The target is a PRC-barrel domain-containing protein from Bacillaceae: MMISELQMKEIISVETGQRLGHLSDLEVDVERGRILALIVSAKGKMMGLFGKEEEIVIPWETIVTIGEDVILVKNVTKPVVYPEQKVE

The starting antibody Fv, with heavy (HC) and light (LC) chains each numbered sequentially: VH: EVQLVQSGAEVKKPGASVKVSCKASGYTFTDYNMHWVRQAPGQGLEWIGYIMTYVGYKTYRRKFQGRVTMTADTSTSTVYMELSSLRSEDTAVYYCARTYLYPDSPQGLDYWGQGTLVTVSS VL: DVQVTQSPSSLSASVGDRVTITCRSSQSLLNIFGKNLLSWYLHKPGKAPQLLIYEASNRASGVPDRFSGSGSGTDFTLTISSLQPEDFATYYCQQLNSLPSTFGQGTKVEIK

All structures and binding outcomes here are computational estimates, and none has been measured.

## HC 104

The starting design, our first incumbent, has no reliably modelled pose, so its contacts are unknown. What does HC Asp104Tyr in CDR-H3 do?

It is predicted to diminish binding. The mutant cannot be placed reliably either, leaving the cause open.

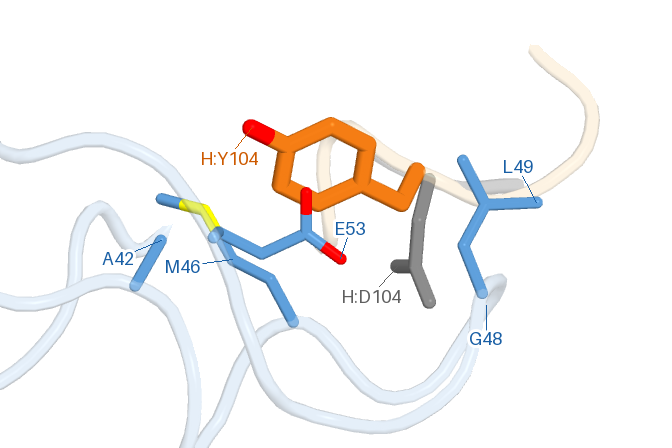
HC Asp104Tyr (old side chain gray, new orange), with the old binder overlaid on the new pose, near target Met46, Leu49 and Glu53 (blue). Each close-up shows one of several predicted models, with close polar atoms joined by dashes; only those that persist from model to model count as bonds in the text.

## HC 30, 57 and 104

What about editing all three HC loops, with Thr30Ser, Tyr57Glu and Asp104Ser?

Predicted binding diminishes, and the pose remains too uncertain to say why.

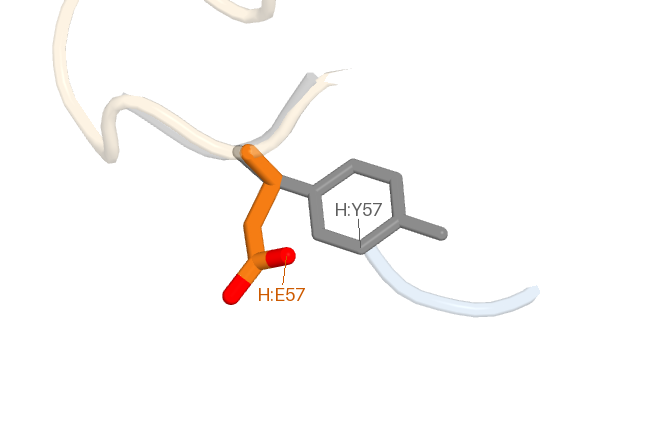
HC Tyr57Glu, with the old binder overlaid on the new pose and no target residue close enough to draw.

## HC 101

How does HC Leu101Ser fare, putting a small polar side chain in CDR-H3?

It is predicted to boost binding greatly, and becomes the incumbent. A credible pose emerges, with Ser101 resting against target Arg19 and their backbones hydrogen-bonded. In this version of the loop, serine may let the backbones meet more easily.

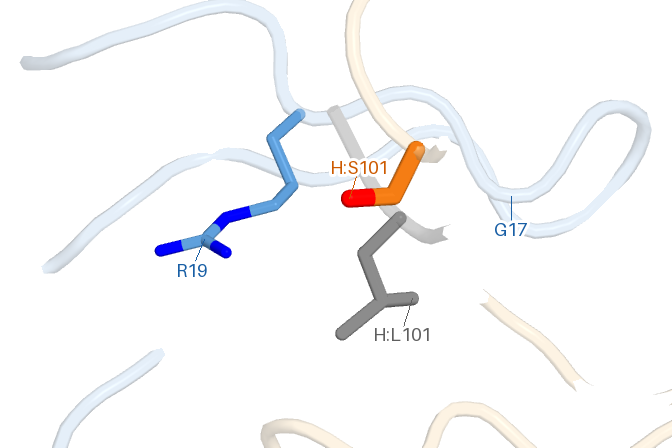
HC Leu101Ser beside target Gly17 and Arg19.

## HC 52 and 57, LC 32

HC Met52 and Tyr57 both touch target Val14 and Leu72, and Met52 also reaches Ile12. LC Ile32 meets target Ile56, Val76 and Thr77. What follows from HC Met52Trp and Tyr57Glu with LC Ile32Tyr?

Computed binding diminishes sharply, and no dependable pose remains. Extra bulk or charge may suit these largely hydrophobic patches poorly, though no single edit can be blamed.

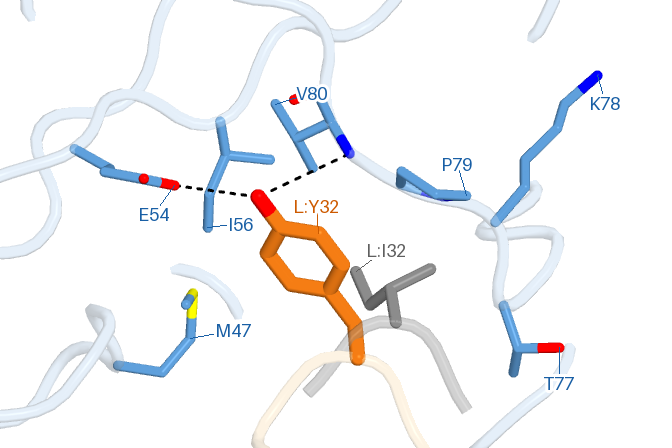
LC Ile32Tyr near target Ile56, Thr77 and Lys78.

## HC 101, LC 96

HC Ser101 pairs with target Arg19, while LC Leu96 grazes target Glu15 and Thr16. What do HC Ser101Arg and LC Leu96His do?

Together they are predicted to diminish binding. Arg101 keeps the backbone bond and adds a salt bridge to target Glu10, while His96 stays marginal. However, HC Tyr54 trades target Ile12 and Arg19 for Val70, and HC Tyr102 loses its hydrogen bond to Arg19. These losses may outweigh the new bridge.

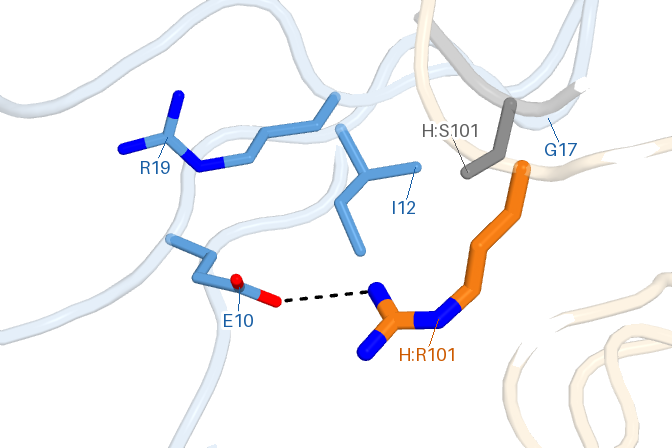
HC Ser101Arg with target Glu10, Ile12 and Arg19.

## LC 32

LC Ile32, in CDR-L1, lies against target Ile56, Val76 and Thr77. Does trimming one carbon with Ile32Val matter?

Predicted binding is essentially unchanged, so the incumbent stays. Valine exchanges target Ile56 for Lys78, apparently an even trade.

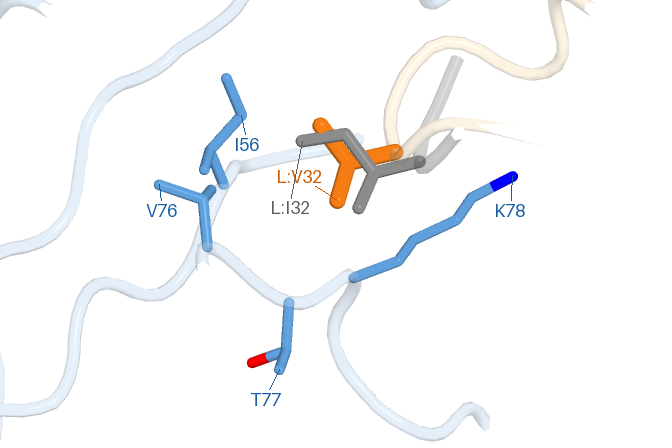
LC Ile32Val among target Ile56, Val76, Thr77 and Lys78.

## HC 54, LC 32

HC Tyr54 hydrogen-bonds to target Glu10 and touches Ile12 and Arg19. What if HC Tyr54Phe removes its hydroxyl, alongside LC Ile32Val?

Modelled binding holds level, and neither edit is kept. Phe54 contacts target Arg19 and Val70, and Val32 behaves as before. The bond to Glu10 seems dispensable.

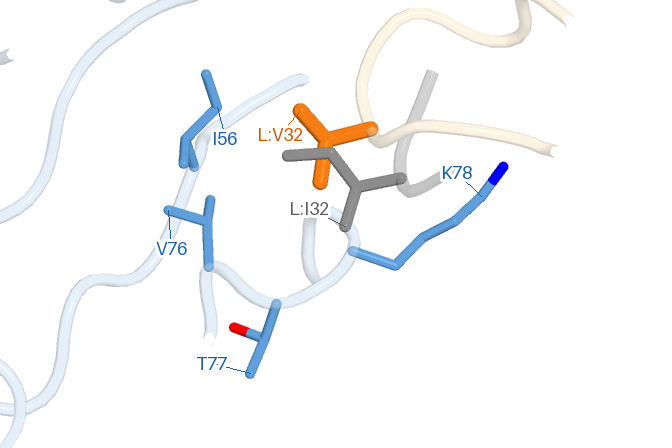
LC Ile32Val in this mutant, with target Ile56, Val76, Thr77 and Lys78.

## HC 101, LC 35

HC Ser101 sits against target Arg19, whereas LC Lys35 has no lasting target contact. How do HC Ser101Tyr and LC Lys35Leu fare?

They are predicted to diminish binding greatly, leaving the pose uncertain. Tyrosine might crowd the backbone pairing, but an indirect effect of losing the lysine is also possible.

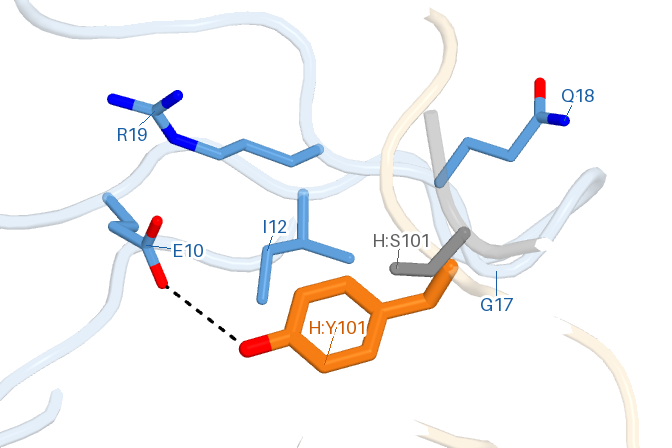
HC Ser101Tyr near target Ile12, Gln18 and Arg19.

## HC 30 and 102, LC 33

HC Thr30 and Tyr102 hydrogen-bond to target Arg19, and LC Phe33 nestles against target Leu20, Leu49 and Ile56. What comes of HC Thr30Tyr and Tyr102Trp with LC Phe33Arg?

Binding is expected to diminish. Arg33 keeps Ile56 and forms a salt bridge with target Glu54, while Trp102 and HC Asp31 engage target Lys45. Yet both hydrogen bonds to Arg19 disappear, along with the Leu20 and Leu49 contacts, plausibly costing more than is gained.

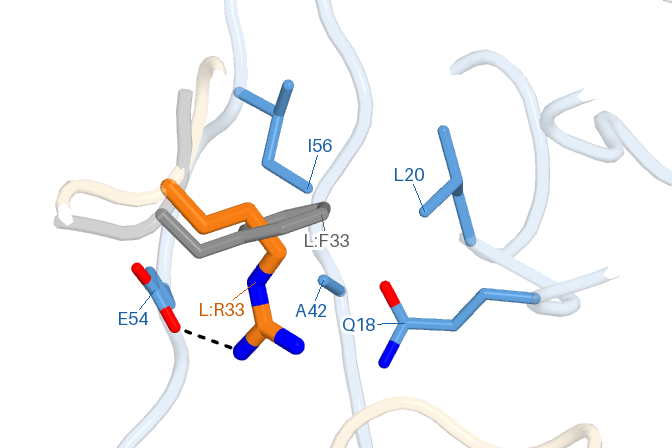
LC Phe33Arg, with the old binder overlaid on the new pose, near target Leu20, Glu54 and Ile56.

## HC 54, LC 31 and 33

HC Tyr54 bonds to target Glu10, LC Asn31 brushes target Gln18, and LC Phe33 covers its hydrophobic patch. What about HC Tyr54Lys with LC Asn31Ser and Phe33Ser?

This mutant is predicted to diminish binding severely. Lys54 forms a salt bridge with Glu10 but sits near the positive target Arg19. Ser31 makes no stable contact, and Ser33 only skims Gln18. Repulsion and lost hydrophobic packing may both contribute.

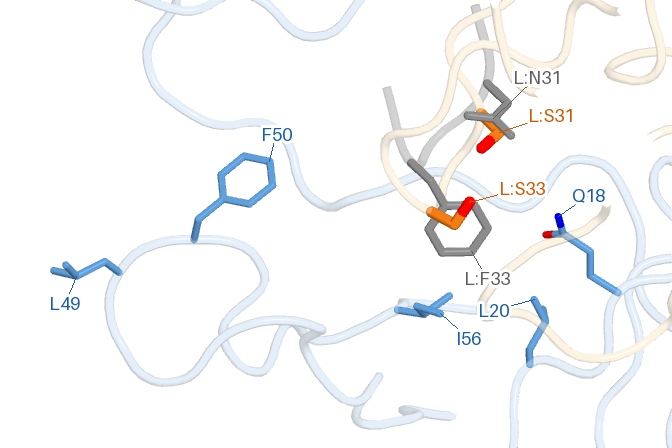
LC Phe33Ser and Asn31Ser with target Gln18, Leu20, Leu49 and Ile56.

## HC 50 and 102, LC 99

HC Tyr50 hydrogen-bonds to the target backbone at Val14 and Gly17, HC Tyr102 bonds to target Arg19, and LC Leu99 touches target Val14 and Glu15. What happens with HC Tyr50Trp and Tyr102Lys plus LC Leu99His?

Predicted binding diminishes steeply, with no trustworthy pose. Losing the Tyr50 hydroxyl and putting lysine near Arg19 are possible causes, neither tested alone.

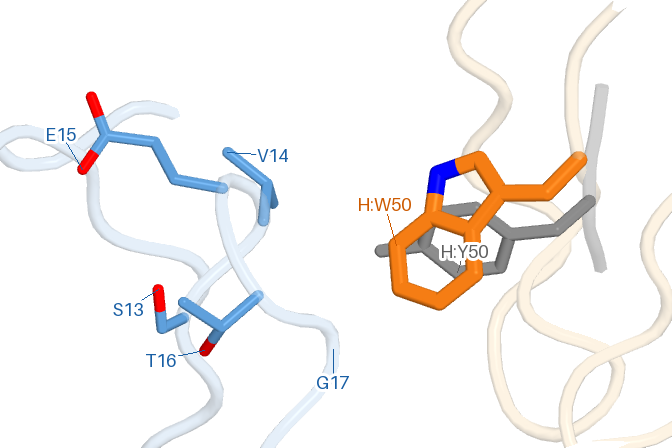
HC Tyr50Trp beside target Ser13 through Gly17.

## HC 57 and 104, LC 31

HC Tyr57 contacts target Val14 and Leu72, HC Asp104 contacts target Met46, and LC Asn31 just reaches target Gln18. Do HC Tyr57Phe and Asp104Ser with LC Asn31Thr shift the balance?

Computed binding stays about the same, and the incumbent remains. Phe57 keeps both contacts, suggesting the ring suffices. Ser104 bonds to the backbone of target Lys45, but Thr31 has no steady partner and LC Ile32 loses target Ile56, so gains and losses may cancel.

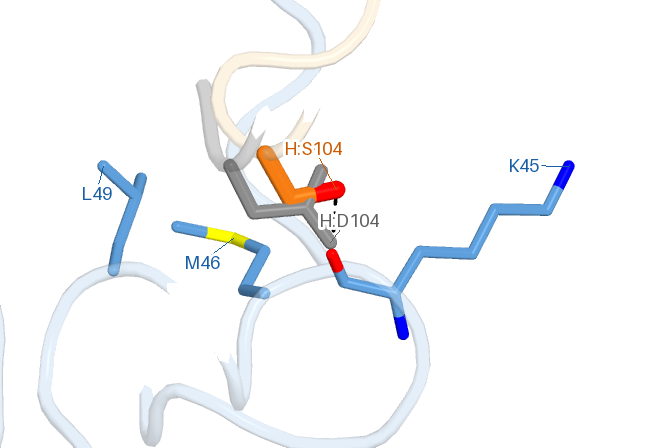
HC Asp104Ser near target Lys45, Met46 and Leu49.

## LC 32 and 99

LC Ile32 meets target Ile56, Val76 and Thr77, while LC Leu99, in CDR-L3, meets target Val14 and Glu15. What if both shrink, through Ile32Val and Leu99Val?

The pair is predicted to boost binding, and both edits carry forward. Val32 retains those contacts and adds target Lys78, including a backbone hydrogen bond. Val99 gives up Val14 but gains a backbone hydrogen bond to Glu15. Since Ile32Val alone was neutral, the benefit probably comes from Leu99Val or the combination.

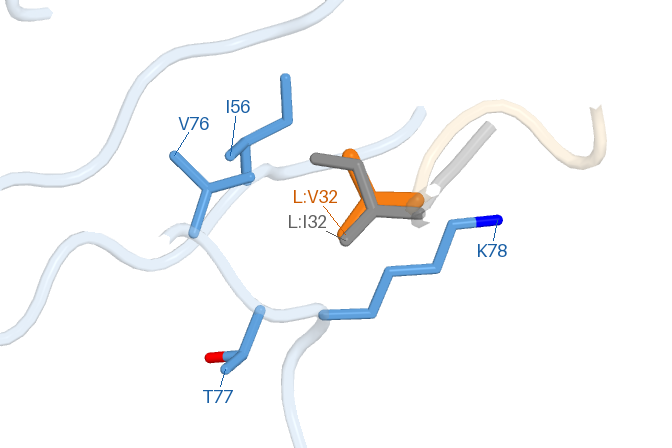
LC Ile32Val against target Ile56, Val76, Thr77 and Lys78.

## HC 101 again

HC Ser101 touches target Arg19 and pairs with its backbone. What does removing the hydroxyl with Ser101Ala do?

Predicted binding hardly moves, so serine stays. Alanine preserves the backbone bond, and HC Tyr54 picks up a hydrogen bond to target Glu10. The serine hydroxyl appears unnecessary.

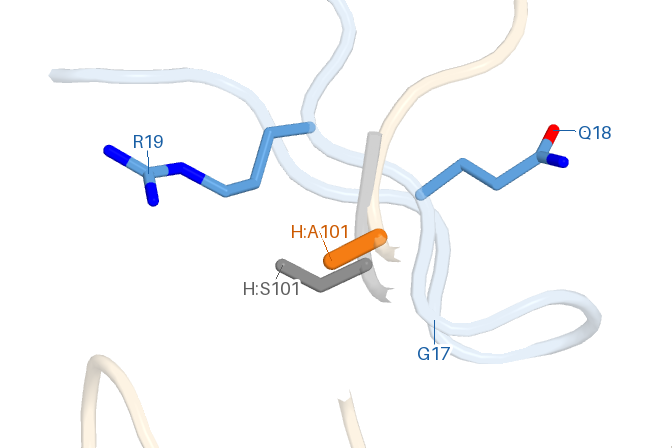
HC Ser101Ala beside target Gly17, Gln18 and Arg19.

## HC 100, 101 and 106

In CDR-H3, Tyr100 has no persistent target contact, Ser101 pairs with target Arg19, and Pro106 grazes target Gln18. How do HC Tyr100Asp, Ser101Leu and Pro106Tyr fare together?

They are predicted to boost binding, making this mutant the incumbent. Leu101 keeps the backbone bond and reaches target Ile12, Tyr106 lies against Gln18, and Asp100 brushes target Gly17. LC Asn31 gains a hydrogen bond to Gln18, although HC Tyr50 loses Gly17. Replacing leucine helped earlier, so its value probably depends on its surroundings. No edit can take sole credit.

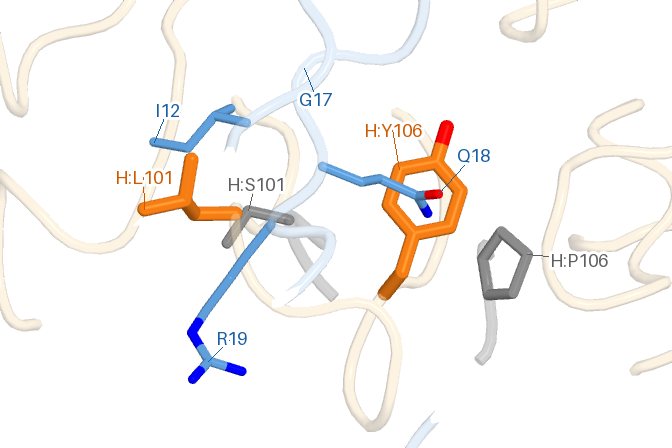
HC Ser101Leu and Pro106Tyr with target Ile12, Gly17, Gln18 and Arg19.

## What the target wants

This last mutant is the best overall, with far stronger predicted binding than the start. It differs by HC Tyr100Asp and Pro106Tyr and LC Ile32Val and Leu99Val: VH: EVQLVQSGAEVKKPGASVKVSCKASGYTFTDYNMHWVRQAPGQGLEWIGYIMTYVGYKTYRRKFQGRVTMTADTSTSTVYMELSSLRSEDTAVYYCARTDLYPDSYQGLDYWGQGTLVTVSS VL: DVQVTQSPSSLSASVGDRVTITCRSSQSLLNVFGKNLLSWYLHKPGKAPQLLIYEASNRASGVPDRFSGSGSGTDFTLTISSLQPEDFATYYCQQLNSVPSTFGQGTKVEIK

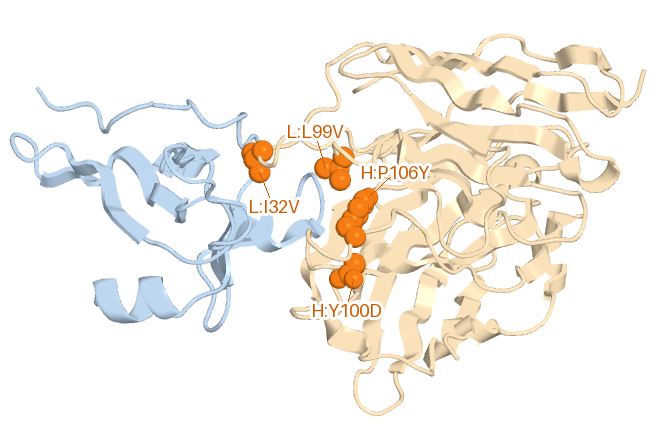
The final complex, with the target pale blue, the binder pale orange and side chains that differ from the start as orange spheres.

The predictions favor hydrogen bonds along target residues 14 to 19: HC Tyr50 to Val14, LC Ser98 and Val99 to Glu15, HC Asn33 to Gly17, LC Asn31 to Gln18, and the HC 101 backbone to Arg19. Serine or alanine suits HC 101, as does leucine in the final design, alongside HC Asp100 and Tyr106.

They also favor covering two hydrophobic patches. HC Met52, Val55 and aromatic rings at HC 54 and 57 cover target Ile12, Val14, Val70 and Leu72. A compact branched residue at LC 32 and phenylalanine at LC 33 cover target Leu20, Ile56 and Val76.

Judging from combined edits, the predictions disfavor charged or small polar replacements on those patches, positive charge near target Arg19, and bulkier aromatics at HC 50, 52 or 101 or at LC 32. New salt bridges do not rescue the mutants that give up existing packing.